# Designing a minibinder for a bacterial DUF721 protein

The starting design is a helical minibinder of 68 residues with no reliably predicted position on its target, a bacterial DUF721 domain-containing protein. All structures and outcomes here come from prediction, and real binding may differ.

Target: MEKLNQSIKTLLNNHGLEKGVQQNTAVVVWDAVVGEKVSQNTKPISVEHGVITVSVSNPTWRQELLFKQQDIIKQLNNKLGKNTIKEIRFI

Starting design: SNEREREIIREVLEQVRVIIKVIKQIKSEGEAKILRSELLELVEEEFKDFDPATYSELIARVRELISQ

Folding the sequences together gives this model.
Amino acid sequence: MEKLNQSIKTLLNNHGLEKGVQQNTAVVVWDAVVGEKVSQNTKPISVEHGVITVSVSNPTWRQELLFKQQDIIKQLNNKLGKNTIKEIRFI
Amino acid sequence: SNEREREIIREVLEQVRVIIKVIKQIKSEGEAKILRSELLELVEEEFKDFDPATYSELIARVRELISQ
Repeated sequence: MEKLNQSIKTLLNNHGLEKGVQQNTAVVVWDAVVGEKVSQNTKPISVEHGVITVSVSNPTWRQELLFKQQDIIKQLNNKLGKNTIKEIRFI
Repeated sequence: SNEREREIIREVLEQVRVIIKVIKQIKSEGEAKILRSELLELVEEEFKDFDPATYSELIARVRELISQ
């Protein structure tokens, strides 16, 4: 696993893809950051230019998440190890 | 098959899914094809010593993801 992880990292780096993979990793880790209840009512779709787009199933959750947006961004970036995500776009 | 090997497969497939999403954004089809081939080769080399049935399942799933 560690040898594979290093080989993949080198492959991505050689092709200039490391940043793109890091941004899309935010989609994968969303569930762990926001917890089960939020995860069941949201669907991360994509990341582009530091903006993660998240579909929200109902207006009540949308308002709650807008209030918590800065905390969620901070937690995502902590998982990612640097300031990758700048904004969450709820749709 | 081995439970530990199945956990490893799940982790590898998660990584491959992320990488394939990024590769799909590449405008050069030639570069994208090379990257998919190189990714498959890395997975094959890493897991060649797994249980043969488990290895075959992993490779089939990776090939499926790459071909999307």

Each step alters the parent sequence, the best design so far. Residues are the binder's unless marked as the target's.

## Step 1: L42->R, F47->H

Problem: What do L42->R and F47->H, both in helix 2, accomplish?

Solution: Predicted affinity rises, and both are kept. The binder now settles, with R42 hydrogen-bonding to target S7 and lying against target I8. H47 makes no lasting contact, suggesting that arginine matters more, though neither is tested alone.

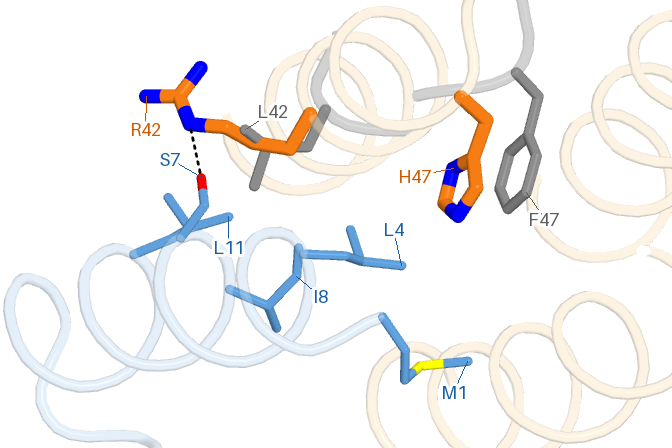
L42->R and F47->H with target S7 and I8; old side chains are gray, new ones orange and target residues blue. Each close-up shows one of several predicted models, with close polar atoms joined by dashes; the description keeps to bonds found in a majority of the models.

## Step 2: E14->I, V18->A, E38->Q

Problem: How do E14->I and V18->A in helix 1 fare with E38->Q in helix 2?

Solution: The trio is predicted to boost binding greatly and is carried forward. Where glutamate touched target V28, I14 covers target V28 and V29, plausibly a better hydrophobic match. The smaller A18 retains only target T25, and Q38 stays on target L11. R17 and K21 gain contacts with target V28 and V27, respectively.

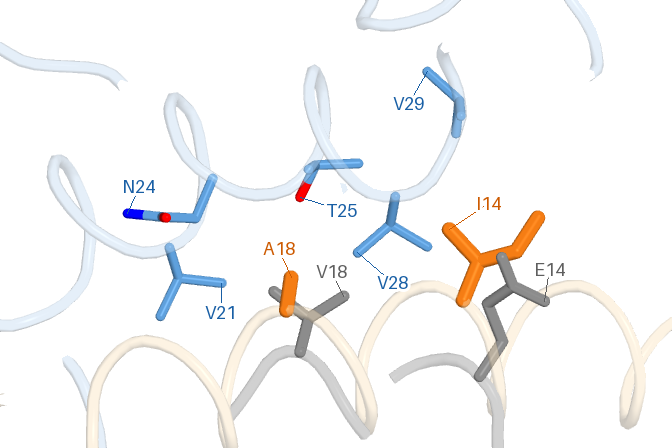
V18->A and E14->I with target T25, V28 and V29.

## Step 3: R17->N, E46->R

Problem: What follows from R17->N and E46->R, one in each helix?

Solution: They are expected to reduce affinity and are dropped. N17 still meets target V28, while R46 touches target N5 without glutamate's hydrogen bond. That loss or the charge changes may contribute.

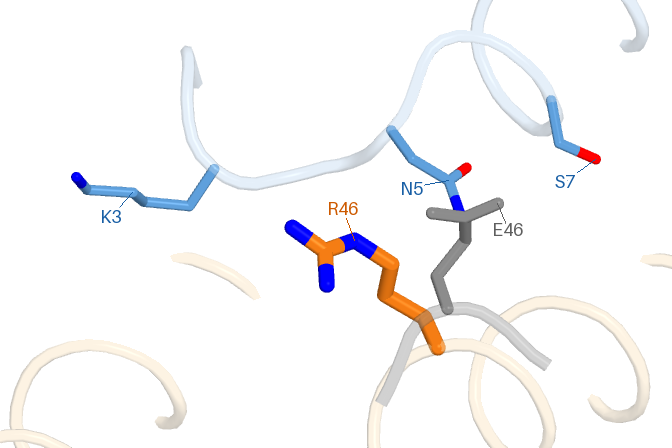
E46->R with target N5 and S7.

## Step 4: L35->T

Problem: What does L35->T do in helix 2?

Solution: Predicted affinity falls sharply, so leucine stays. L35 rests against target L11 and H15; with threonine, the binder has no dependable placement. A short, polar side chain probably cannot fill this spot.

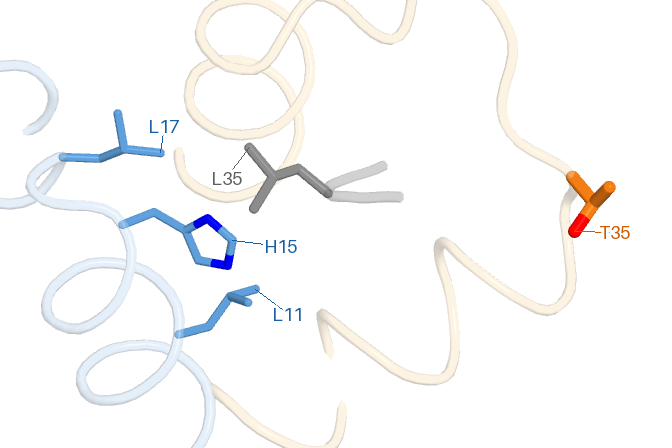
L35->T, laid onto the earlier pose, with target L11, H15 and L17.

## Step 5: I14->V, L35->F

Problem: What about I14->V together with L35->F?

Solution: The pair is computed to be strongly unfavorable and is discarded. V14 only grazes the target valines that isoleucine covered. F35 adds target L12 and L17 to its neighbors, but wider contact need not mean better fit. Either replacement could be responsible.

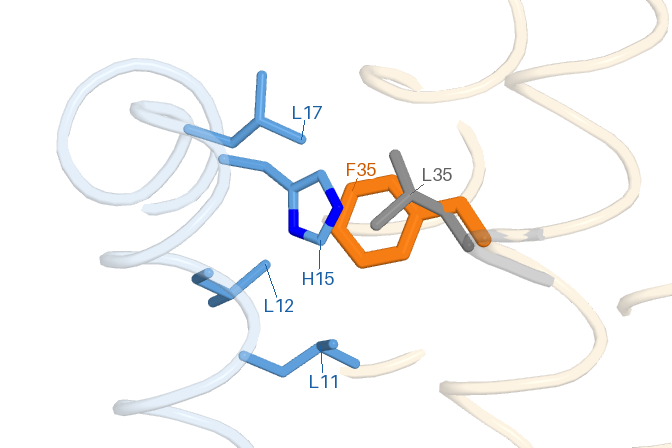
L35->F with target L11, L12, H15 and L17.

## Step 6: Q15->R

Problem: How does helix 1 respond to Q15->R?

Solution: This replacement is predicted to diminish binding, so Q15 remains. Glutamine lies against target M1 and L4, whereas arginine merely brushes target N5, which E46 stops touching. A long, charged side chain seems ill suited here.

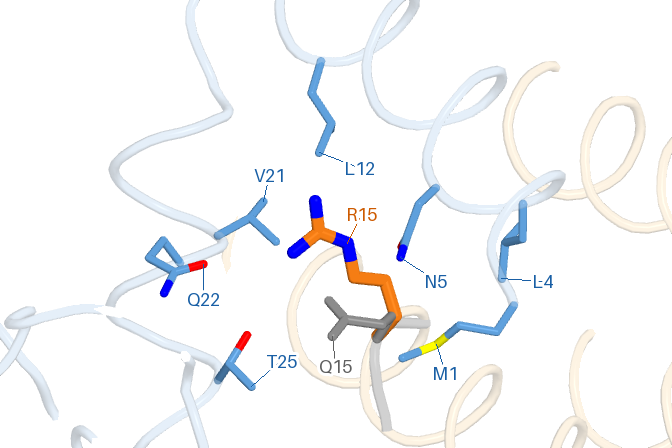
Q15->R with target M1, L4 and N5.

## Step 7: K21->L

Problem: What is the effect of K21->L in helix 1?

Solution: It is expected to enhance affinity and joins the parent sequence. Lysine touched target V27 and V28; leucine sits against target N24 and V27. An uncharged, branched side chain probably suits this partly hydrophobic surface better.

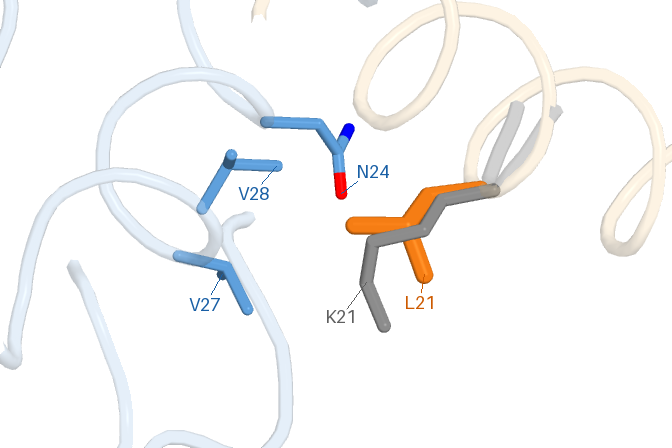
K21->L with target N24, V27 and V28.

## Step 8: V12->I, I34->S

Problem: What comes of V12->I and I34->S, one in each helix?

Solution: Predicted affinity is about unchanged, and the parent sequence stands. Neither position touches the target steadily, before or after.

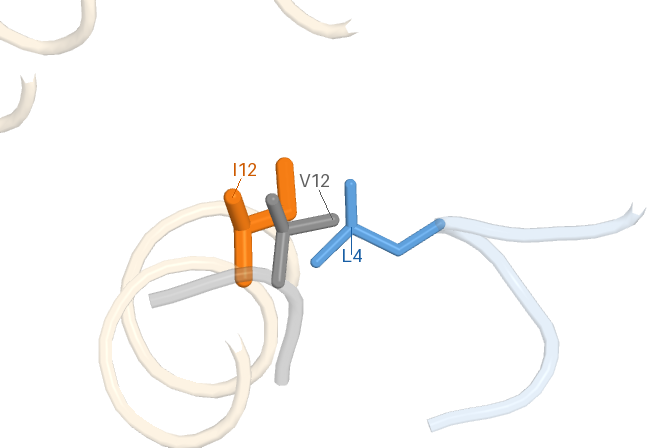
V12->I with target L4.

## Step 9: E5->Q, R36->S

Problem: What happens when E5->Q and R36->S each remove a charge?

Solution: Predicted affinity drops steeply, and both are set aside. Neither position has a lasting target contact, yet I14 loses target V28 and V22 loses target L17. The contacts leave the cause unexplained.

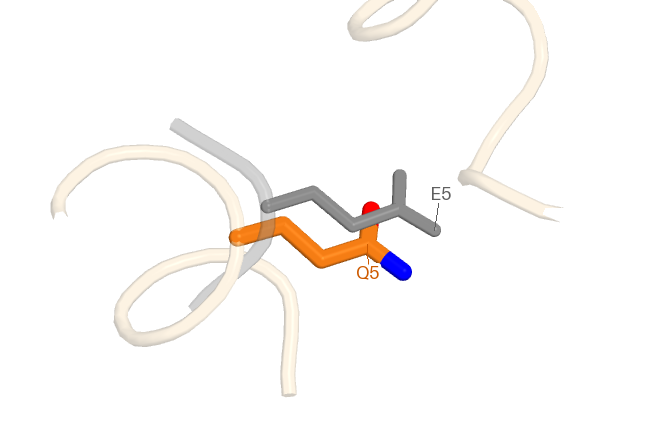
E5->Q, with no target residue close enough to draw.

## Step 10: V12->I, E46->G

Problem: How does V12->I fare when paired with E46->G?

Solution: The combination is computed to be favorable and becomes the parent sequence. Glycine gives up glutamate's contacts with target N5 and S7, and the binder shifts. Previously out of contact, position 12 now meets target L4 and N5. Q15 gains target I8, L39 gains target L11, and Q38 hydrogen-bonds to target H15. Since V12->I shows no benefit in step 8, glycine may make room for this arrangement.

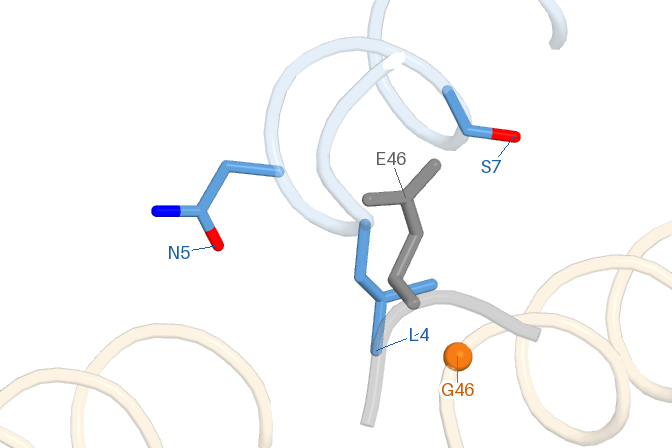
E46->G with target L4, N5 and S7.

## Step 11: L21->N, L39->W, G46->D

Problem: What results from L21->N, L39->W and G46->D together?

Solution: They are expected to reduce affinity greatly, and none is kept. N21 loses target V27. Bulky W39 hardly reaches target L11, whereas leucine contacted both target I8 and L11. D46 gains a hydrogen bond to target N5, but Q25 loses one to target N24. Lost hydrophobic packing may outweigh the gains.

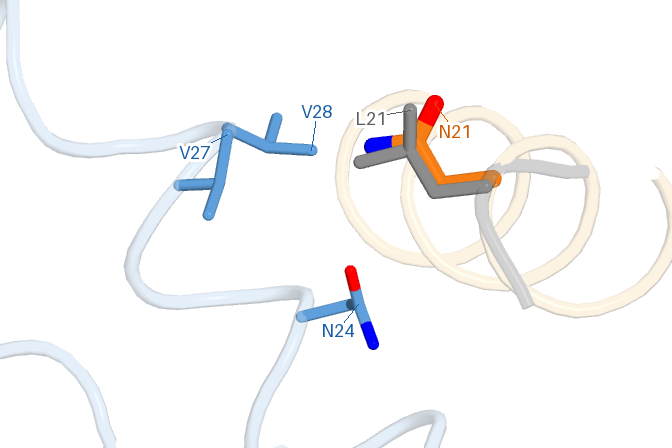
L21->N with target N24, V27 and V28.

## Step 12: Q15->N, I19->R, R42->Y

Problem: How do Q15->N and I19->R in helix 1 combine with R42->Y in helix 2?

Solution: The set is predicted to diminish binding severely and is dropped. The binder shifts, and N15 leaves target I8. R19 forms a salt bridge with target E18 but brings charge beside hydrophobic target L12 and V21. Y42 spreads over target L4, S7, I8 and L11, without arginine's hydrogen bonds to target S7. Any of these could contribute.

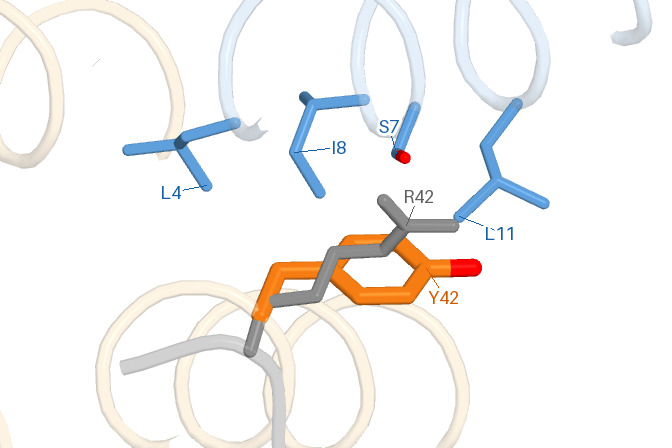
R42->Y, with the old binder laid onto the new pose, beside target L4, S7, I8 and L11.

## Step 13: L21->E, V22->F

Problem: What do the adjacent replacements L21->E and V22->F do?

Solution: Predicted affinity falls, so the parent sequence stays. E21 keeps leucine's neighbors but puts a charge against target V27. F22 trades target N24 for target L17 and may crowd target G20 and V21.

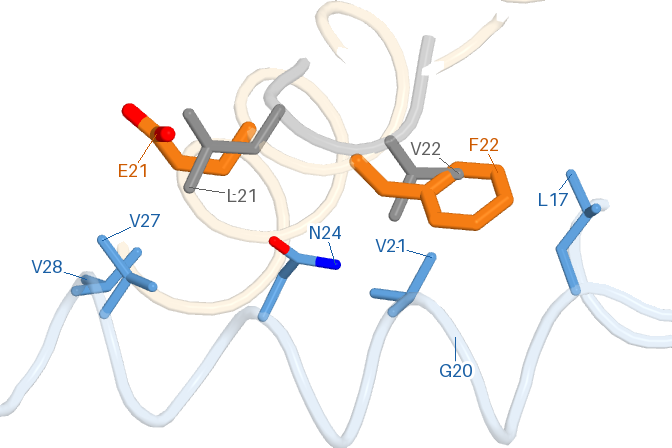
V22->F and L21->E with target L17, G20, V21, N24 and V27.

## Step 14: I14->M, R17->K, R42->I

Problem: What is the result of I14->M, R17->K and R42->I?

Solution: The trio is computed to be unfavorable and is not retained. M14 and K17 preserve their positions' contacts, with M14 adding target T25. I42 still touches target S7 and L11, but its side chain cannot hydrogen-bond, a plausible cost. D49 and F50 also lose target L4.

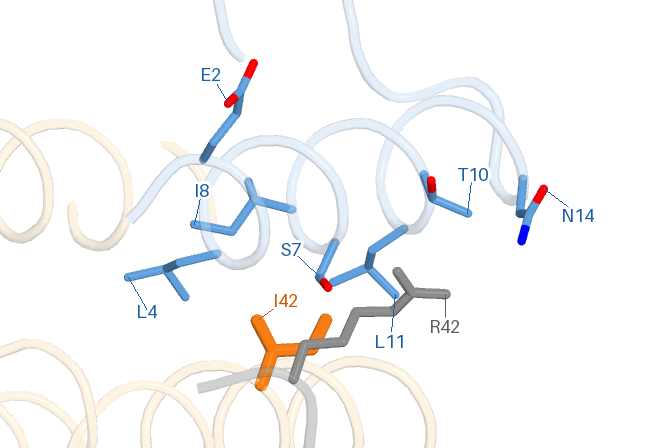
R42->I with target S7 and L11.

## Step 15: V43->L, K48->L

Problem: How does helix 2 take V43->L with K48->L?

Solution: These are expected to reduce affinity and are discarded. L43 meets target L4 more fully than valine did, but L48 loses lysine's contact with target M1, perhaps cancelling any benefit.

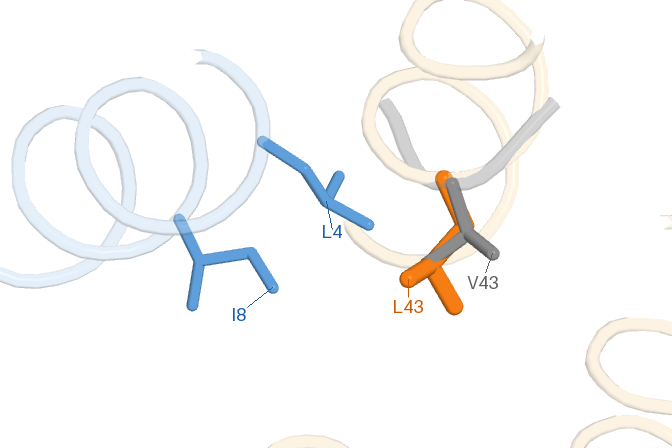
V43->L with target L4 and I8.

## Step 16: I19->V, K48->L

Problem: And what if K48->L accompanies I19->V?

Solution: Predicted affinity declines, and neither is kept. V19 still touches target L12 and V21, and L48 reaches target M1 and L4, but D49 and F50 lose target L4, and L39 loses target L11. K48->L is a suspect in both this step and the previous one, though never isolated.

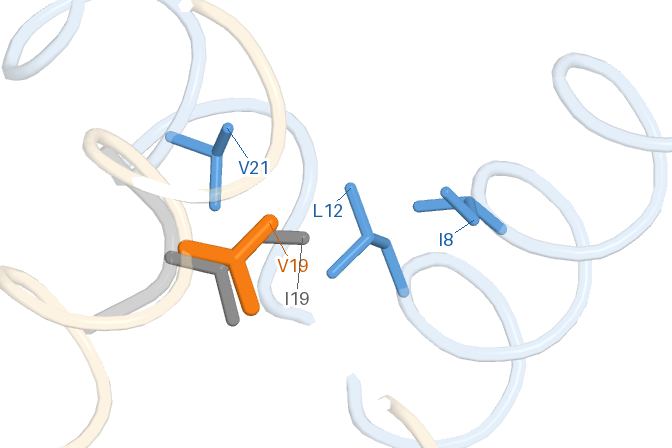
I19->V with target I8, L12 and V21.

## What this target wants from a binder

The best design comes from step 10, with a confidently modelled interface and predicted binding far above the start.

Final design: SNEREREIIREILIQVRAIILVIKQIKSEGEAKILRSQLLERVEEGHKDFDPATYSELIARVRELISQ

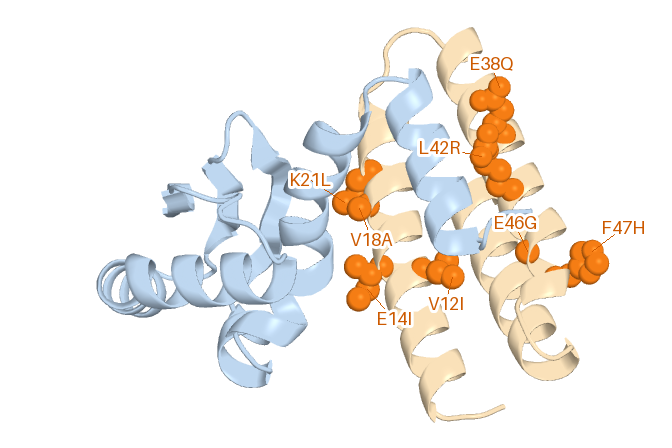
The final complex, with the target pale blue, the binder pale orange and side chains that differ from the start as orange spheres.

The predictions favor medium-sized hydrophobic side chains against the target's helices. On helix 1, I14 covers target V28 and V29, I19 and V22 flank target V21, and L21 meets target V27, with small A18 among them. On helix 2, L35 lies against target H15 and L17, and L39 against target I8 and L11. I12 and F50 contact target L4.

Polar side chains complete the modelled interface: R42 hydrogen-bonds to target S7, Q38 to target H15, Q25 to target N24, and D49 to the backbone of target L4. Glycine at 46 is favored alongside I12.

Single replacements argue against threonine at 35, arginine at 15 and lysine at 21. Less certainly, the predictions discourage aromatic bulk at 22, 35 and 39, replacing R42 or K48, and changing E5 and R36 together, even though those two make no steady target contact.